Editing a nanobody against thiamine phosphate synthase

The nanobody covers a mostly helical patch of thiamine phosphate synthase from Ruminococcus sp., where hydrophobic side chains lie among lysines and glutamates. All structures and outcomes here are computed, and none comes from a binding experiment.

Target sequence: MKIDNKTLMLYAVTDRGCLQGISLEEAVEQAILGGVGVVQLREKNISEYELLKEAEKLLKVCHKYSVPLIINDDYEIALKCGADGVHVGIEDAPVSEIRQIAGKDFIIGATAKTV

Starting nanobody: EVQLVESGGGLVQAGDSLRLSCTASGRTISPVLMAWFRQAPGKEREFVSVIRLFDGITDYADSVRGRFSISADSAKNTVYLQMNSLKPEDTAVYYCAVDFRYNRNSYRDRSYYKHWGQGTQVTVSS

Computed backbone of the complex, before any changes:
Amino acid sequence: MKIDNKTLMLYAVTDRGCLQGISLEEAVEQAILGGVGVVQLREKNISEYELLKEAEKLLKVCHKYSVPLIINDDYEIALKCGADGVHVGIEDAPVSEIRQIAGKDFIIGATAKTV
Amino acid sequence: EVQLVESGGGLVQAGDSLRLSCTASGRTISPVLMAWFRQAPGKEREFVSVIRLFDGITDYADSVRGRFSISADSAKNTVYLQMNSLKPEDTAVYYCAVDFRYNRNSYRDRSYYKHWGQGTQVTVSS
């Protein structure tokens, strides 16, 4: 879980691996009930199909509590599931086109590289 | 900008079939939803059918369920509406609409869509 010091709200980044009879959905719900105000779904080494299914499940949980869900890197999954935004690296995301089609309320975050 | 090109409308008799098509172009990013709406004279534009391009999930207005079938060629950003057993009450201008950002609760509402075709007339005579 990661907290962004530049936000007035608690910002959680998912990290798979804590499971003793608890799903990722349950863990995210617990984090929201504990005060998290923004959730980023971050998964490594899974298919786009599995990421979409997971994003759809988490979106239902987040929106039950009016908490935005941000997808890490995969802007296509963010659009397909109707997430609130995407966090992209400096890769080939077409940021200007995403802004035009997703509207002004869609969150686009980016990581800057240092020298 | 997004361009939507509709085709396939015409004049037919009750019981006939028609197939409409619509192609979306002008963006690098593919649409998520492609939908059909229709507007009869003196009425508001109403939902007919929708398909989610990437996985083919569909929905239909009750008035057309079982008679109309929506399908897509997602590689071409093209949607089709097969209209069977046409009735005079199906007479309307049929509009293609697209959205690039999914919303499960809103896709039947015409105000959800920002991108529309010019419409194609379907007339069903007795």

Numbering runs sequentially along each chain, and residues are the nanobody's unless marked as the target's. Each step edits the reference, the best design so far, and is compared with it.

Step 1 makes V32→I, F54→L and F100→M, one edit each in the binding loops CDR1, CDR2 and CDR3. V32 touches target L79 and K80, F54 target L52 and K80, and F100 target I101. Predicted affinity is far lower, and no reliable pose emerges. Losing two aromatic rings may leave too little surface in contact.

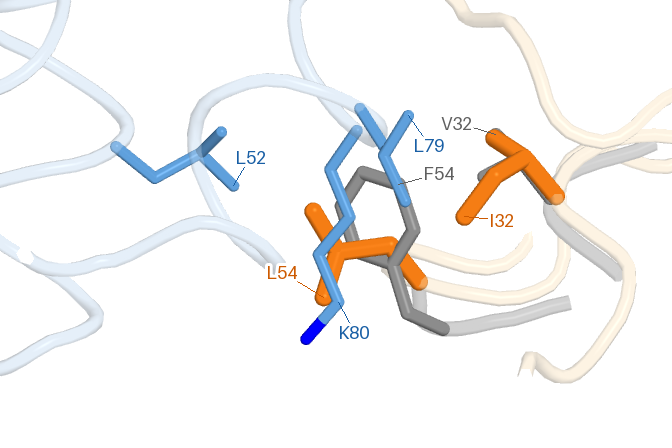
F54→L and V32→I overlaid on the reference pose, with old side chains gray, new ones orange and target L52, L79 and K80 blue. The close-ups each come from a single predicted structure, whose polar contacts are dashed; some don't hold up in repeat predictions, and the text doesn't count them.

Step 2 combines T28→I, I29→G and R104→N. T28 hydrogen-bonds to target E97, I29 nestles among target Y75, L79, P94, I98 and I101, and R104 lies near target K60. Predicted binding is about unchanged, so the reference stays. Most of these contacts vanish, but relief of charge repulsion at 104 and a new salt bridge from D55 to target K53 may compensate.

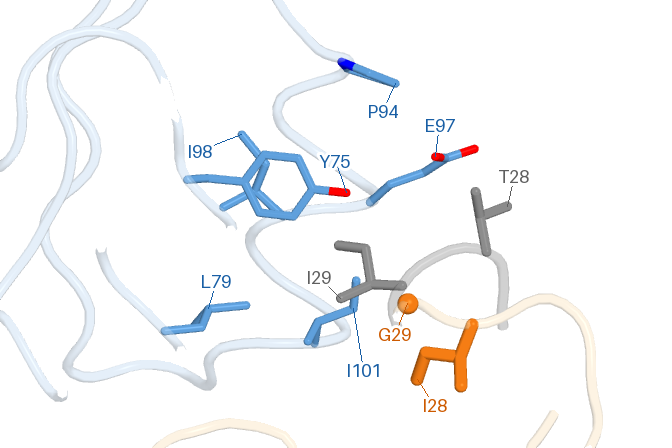
I29→G and T28→I near target Y75, E97 and I101.

Step 3 tries R27→S and R101→M. R27 touches target E97, Q100 and I101, while R101 lies against target L79, A102 and F106 and pairs with target D105. The predicted effect is neutral, and neither edit is kept. S27 hydrogen-bonds to target E97 and M101 still meets target L79 and F106, suggesting that neither positive charge is essential.

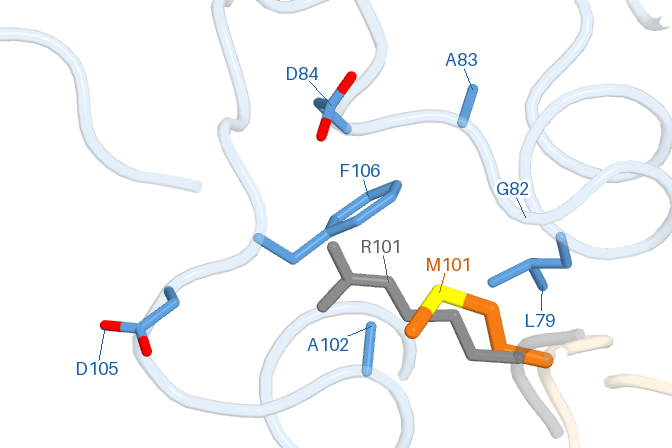
R101→M beside target L79, D105 and F106.

Step 4 pairs R52→L with Y102→F. R52 forms a salt bridge with target E56, while Y102 touches target C81 and shares a backbone hydrogen bond with target L79. The edits are predicted to diminish binding greatly, leaving the pose uncertain. Leucine cannot form the bridge, a plausible cause, though the missing tyrosine hydroxyl could also matter.

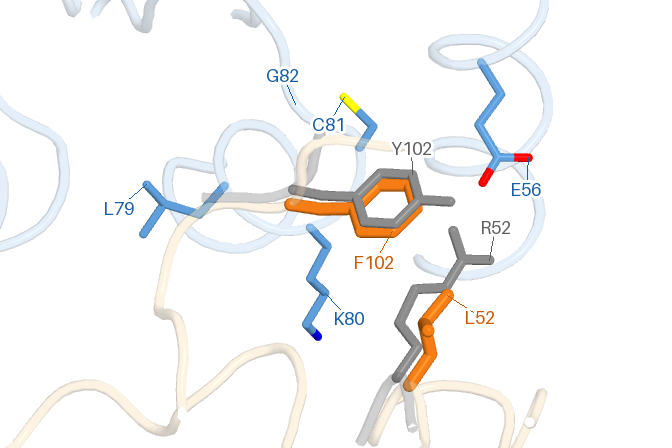
Y102→F and R52→L with target E56, L79 and C81.

Step 5 applies I29→K, F100→M and R101→I, whose original side chains together cover target L79 and I101. The predicted effect is negative. The pose shifts, K29 bonds to target Y75 and E76, M100 makes only glancing contact, and position 101 loses its polar bonds. The new bonds apparently fail to repay the lost contacts.

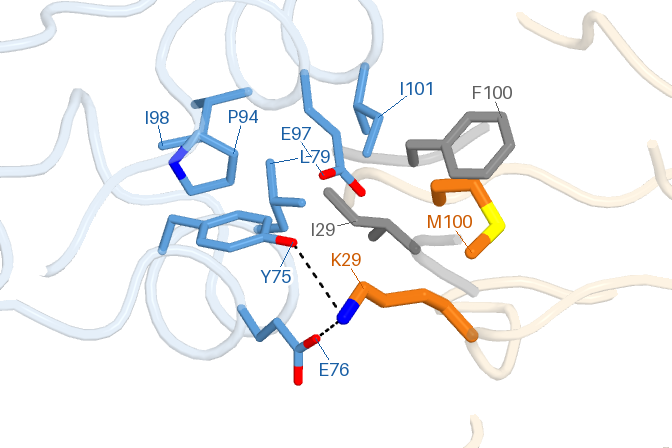
I29→K and F100→M near target Y75, E76 and I101.

Step 6 introduces R27→L, F54→W and R101→K. R27 hydrogen-bonds to target Q100, F54 rests on target L52 and K80, and R101 bonds to target A102 and D105. Predicted affinity is higher, and this becomes the reference. W54 spans target Y49, L52, K53, E56 and K80, hydrogen-bonding to the backbone of the last. L27 has no lasting contact, and K101 keeps the bond to target A102 but loses the salt bridge. Tryptophan's larger ring and NH donor probably drive the gain, although that edit is not isolated.

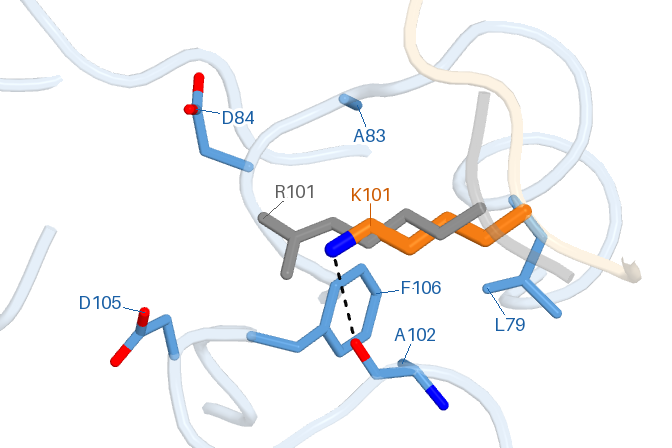
R101→K beside target L79, A102 and D105.

Step 7 makes F100→Y and Y102→L. F100 now only grazes target L79 and I101, and Y102 lies against target C81. The predicted effect is strongly negative, with no dependable pose. A hydroxyl may suit the hydrophobic site at 100 poorly, or position 102 may need its ring.

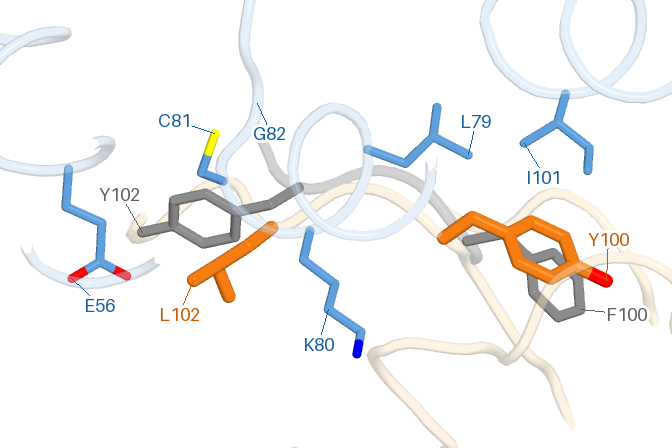
Y102→L and F100→Y near target L79, C81 and I101.

Step 8 combines W54→F, Y102→S and Y112→F. W54 and Y102 sit against target K80 and C81 respectively, while Y112 has no stable partner. Predicted affinity is much lower, and the nanobody cannot be placed reliably. Shrinking two contacting aromatics is the likely cost.

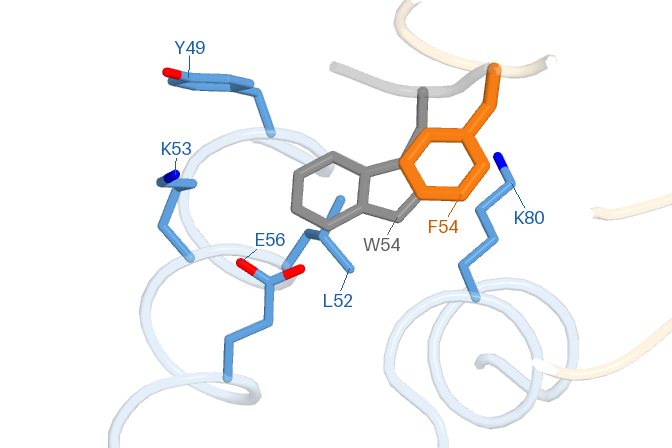
W54→F among target Y49, L52 and K80.

Step 9 tries I29→T, R52→H and D55→Y. I29 now touches target E76 and I101, R52 pairs with target E56, and D55 sits near that same negative charge. This is predicted to diminish binding sharply. No clear pose remains, perhaps because the shorter, mostly neutral histidine cannot sustain the salt bridge.

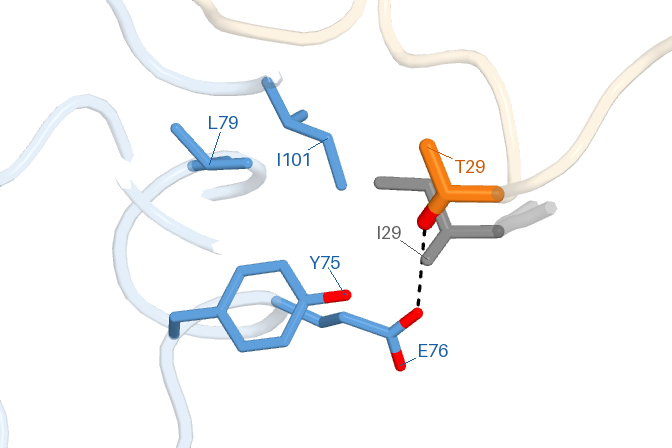
I29→T beside target Y75, E76 and I101.

Step 10 applies I29→D, V32→I and K101→R. I29 meets target E76 and I101, V32 target K80, and K101 target L79 and A102. Predicted affinity is far lower. I32 and R101 make much the same contacts as their predecessors, but D29 only brushes target I101. A carboxylate facing a hydrophobic and acidic patch is the likeliest problem.

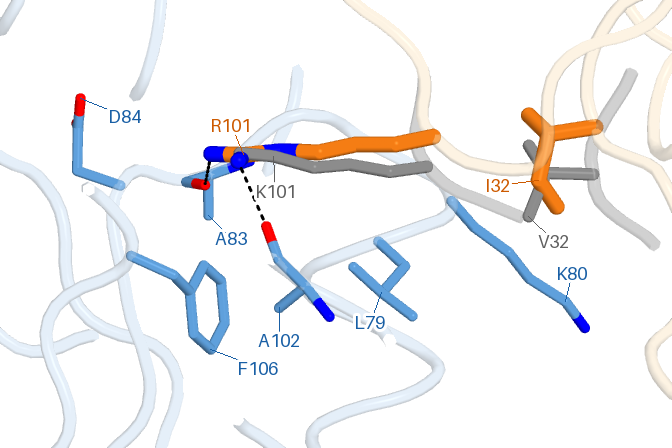
K101→R and V32→I with target L79, K80 and A102.

Step 11 joins I29→D to F100→L and R104→Y. I29 and, faintly, F100 touch target I101, while R104 has no persistent contact. The predicted effect is heavily negative, and the pose is unresolved. Aspartate at 29 is again suspect, though it is not tested alone.

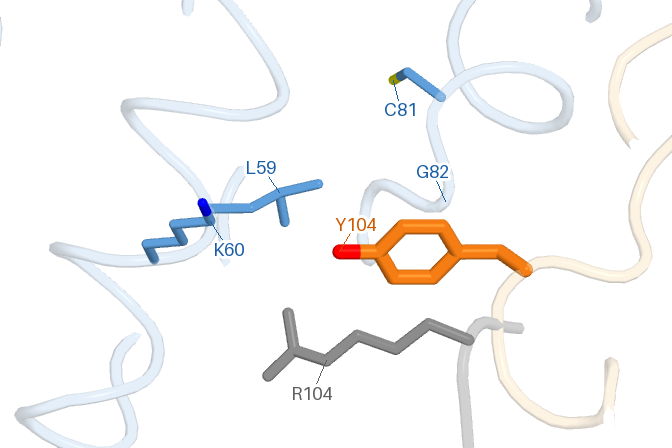
R104→Y near target L59, K60 and C81.

Step 12 makes R52→V and W54→V, replacing the salt bridge to target E56 and the ring against target L52 and K80. Predicted affinity is much lower, with no trustworthy pose. Valine is presumably too short and nonpolar for either role.

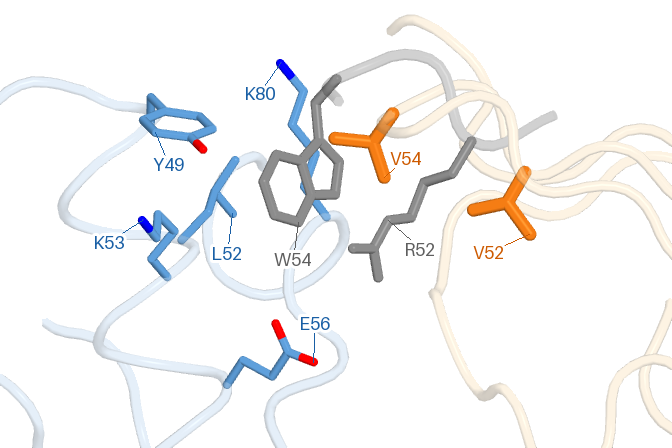
W54→V and R52→V with target L52, E56 and K80.

Step 13 introduces V32→L, R52→N and D55→N. V32 touches target K80, and both CDR2 residues lie near target E56. Together the edits are predicted to diminish binding severely, and no pose is convincing. Removing the repulsion at 55 seemingly cannot offset the lost bridge or the extra bulk at 32.

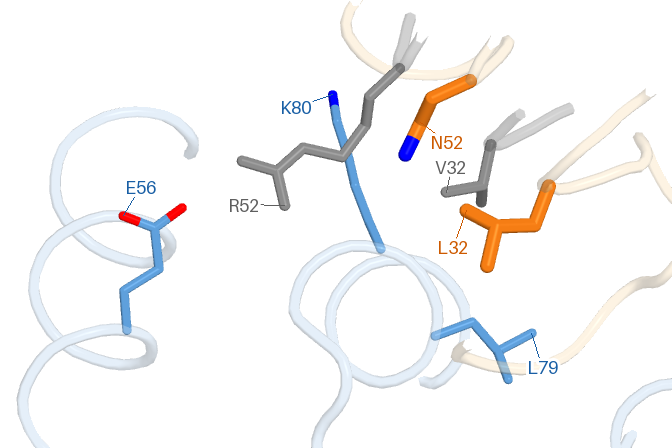
V32→L and R52→N near target E56, L79 and K80.

Step 14 combines W54→Y, F100→W and Y102→A. W54 reaches from target Y49 to target K80, F100 skims target I101, and Y102 bonds to the backbone of target L79. The predicted effect is strongly negative. In a shifted pose, W100 meets target I101, but Y54 retains only target K80, and both the backbone bond at 102 and the R52 bridge disappear. The larger side chains at 54 and 102 may help hold the loops in place.

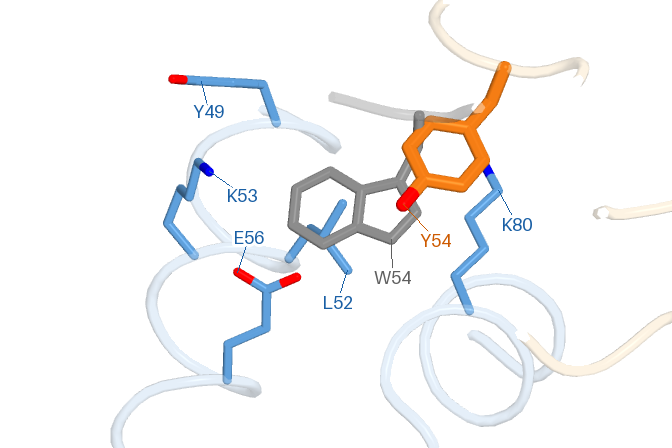
W54→Y among target Y49, L52 and K80.

Step 15 tries I57→S, F100→L and Y107→I. Only F100 has a target contact, a light one with target L79 and I101. The edits are predicted to boost binding and are carried forward. L100 settles against target I101, R52 no longer sits close to the like-charged target K53, and the other edited residues still lack stable contacts. Leucine may fit better, though indirect effects from 57 and 107 are possible.

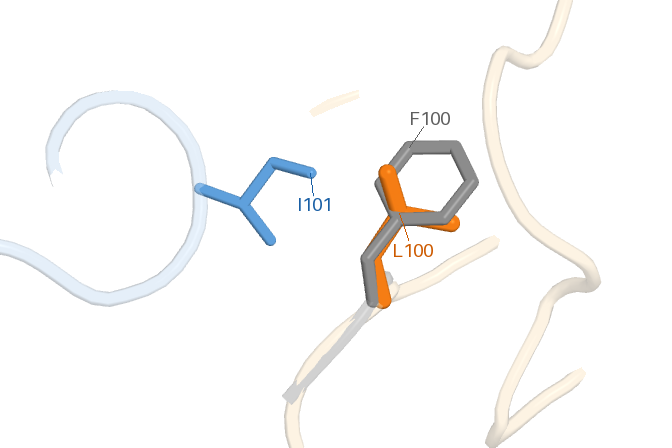
F100→L beside target I101.

Step 16 applies L100→I, K101→F and Y102→F. L100 touches target I101, K101 hydrogen-bonds to target A102, and Y102 covers target C81 and G82. Predicted affinity is lower. F102 preserves its contacts, but I100 loosens, F101 trades target A102 for target G82, and I29 loses target Y75 and I101. Poorer packing around that isoleucine may explain the decline.

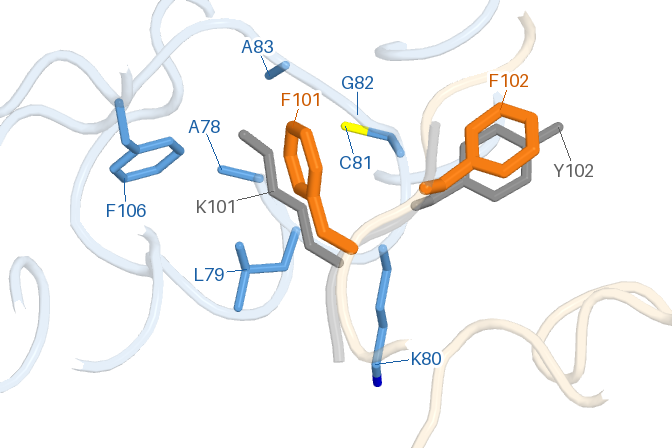
Y102→F and K101→F with target L79, C81 and G82.

Step 17 makes D99→E and N103→D at CDR3 positions without stable target contacts. The predicted effect is positive, and both edits are kept. Neither new residue engages the target, and K101 loses its hydrogen bond to target A102, so the contacts do not explain the gain.

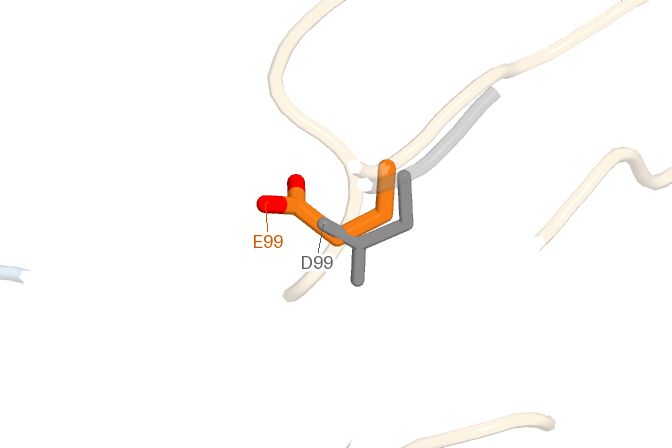
D99→E, with no target residue near enough to draw.

The design from step 17 is the best overall, with a confidently modelled interface and far higher predicted affinity than the start.

Final nanobody: EVQLVESGGGLVQAGDSLRLSCTASGLTISPVLMAWFRQAPGKEREFVSVIRLWDGSTDYADSVRGRFSISADSAKNTVYLQMNSLKPEDTAVYYCAVELKYDRNSIRDRSYYKHWGQGTQVTVSS

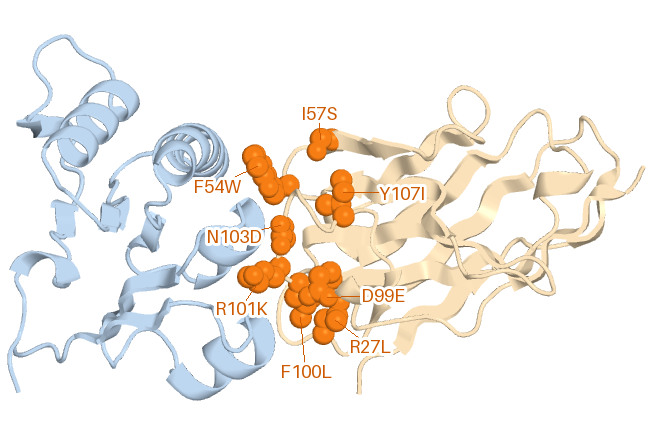
The final complex, with the target pale blue, the nanobody pale orange and side chains that differ from the start as orange spheres.

The predictions favor a large aromatic at 54, best of all tryptophan, lying between target Y49, L52 and K80, and an arginine at 52 paired with target E56. In CDR3 they favor leucine at 100 against target I101, a long flexible side chain at 101 over target L79, and tyrosine at 102, which covers target C81 and G82 while its backbone bonds to target L79. In CDR1, the aliphatic I29 and V32 complete the interface, whereas R27 appears dispensable.

The predictions disfavor replacing R52 or Y102, shrinking position 54, placing a charge at 29 and enlarging V32. Because the edits always come in groups, these preferences are inferred from recurring patterns.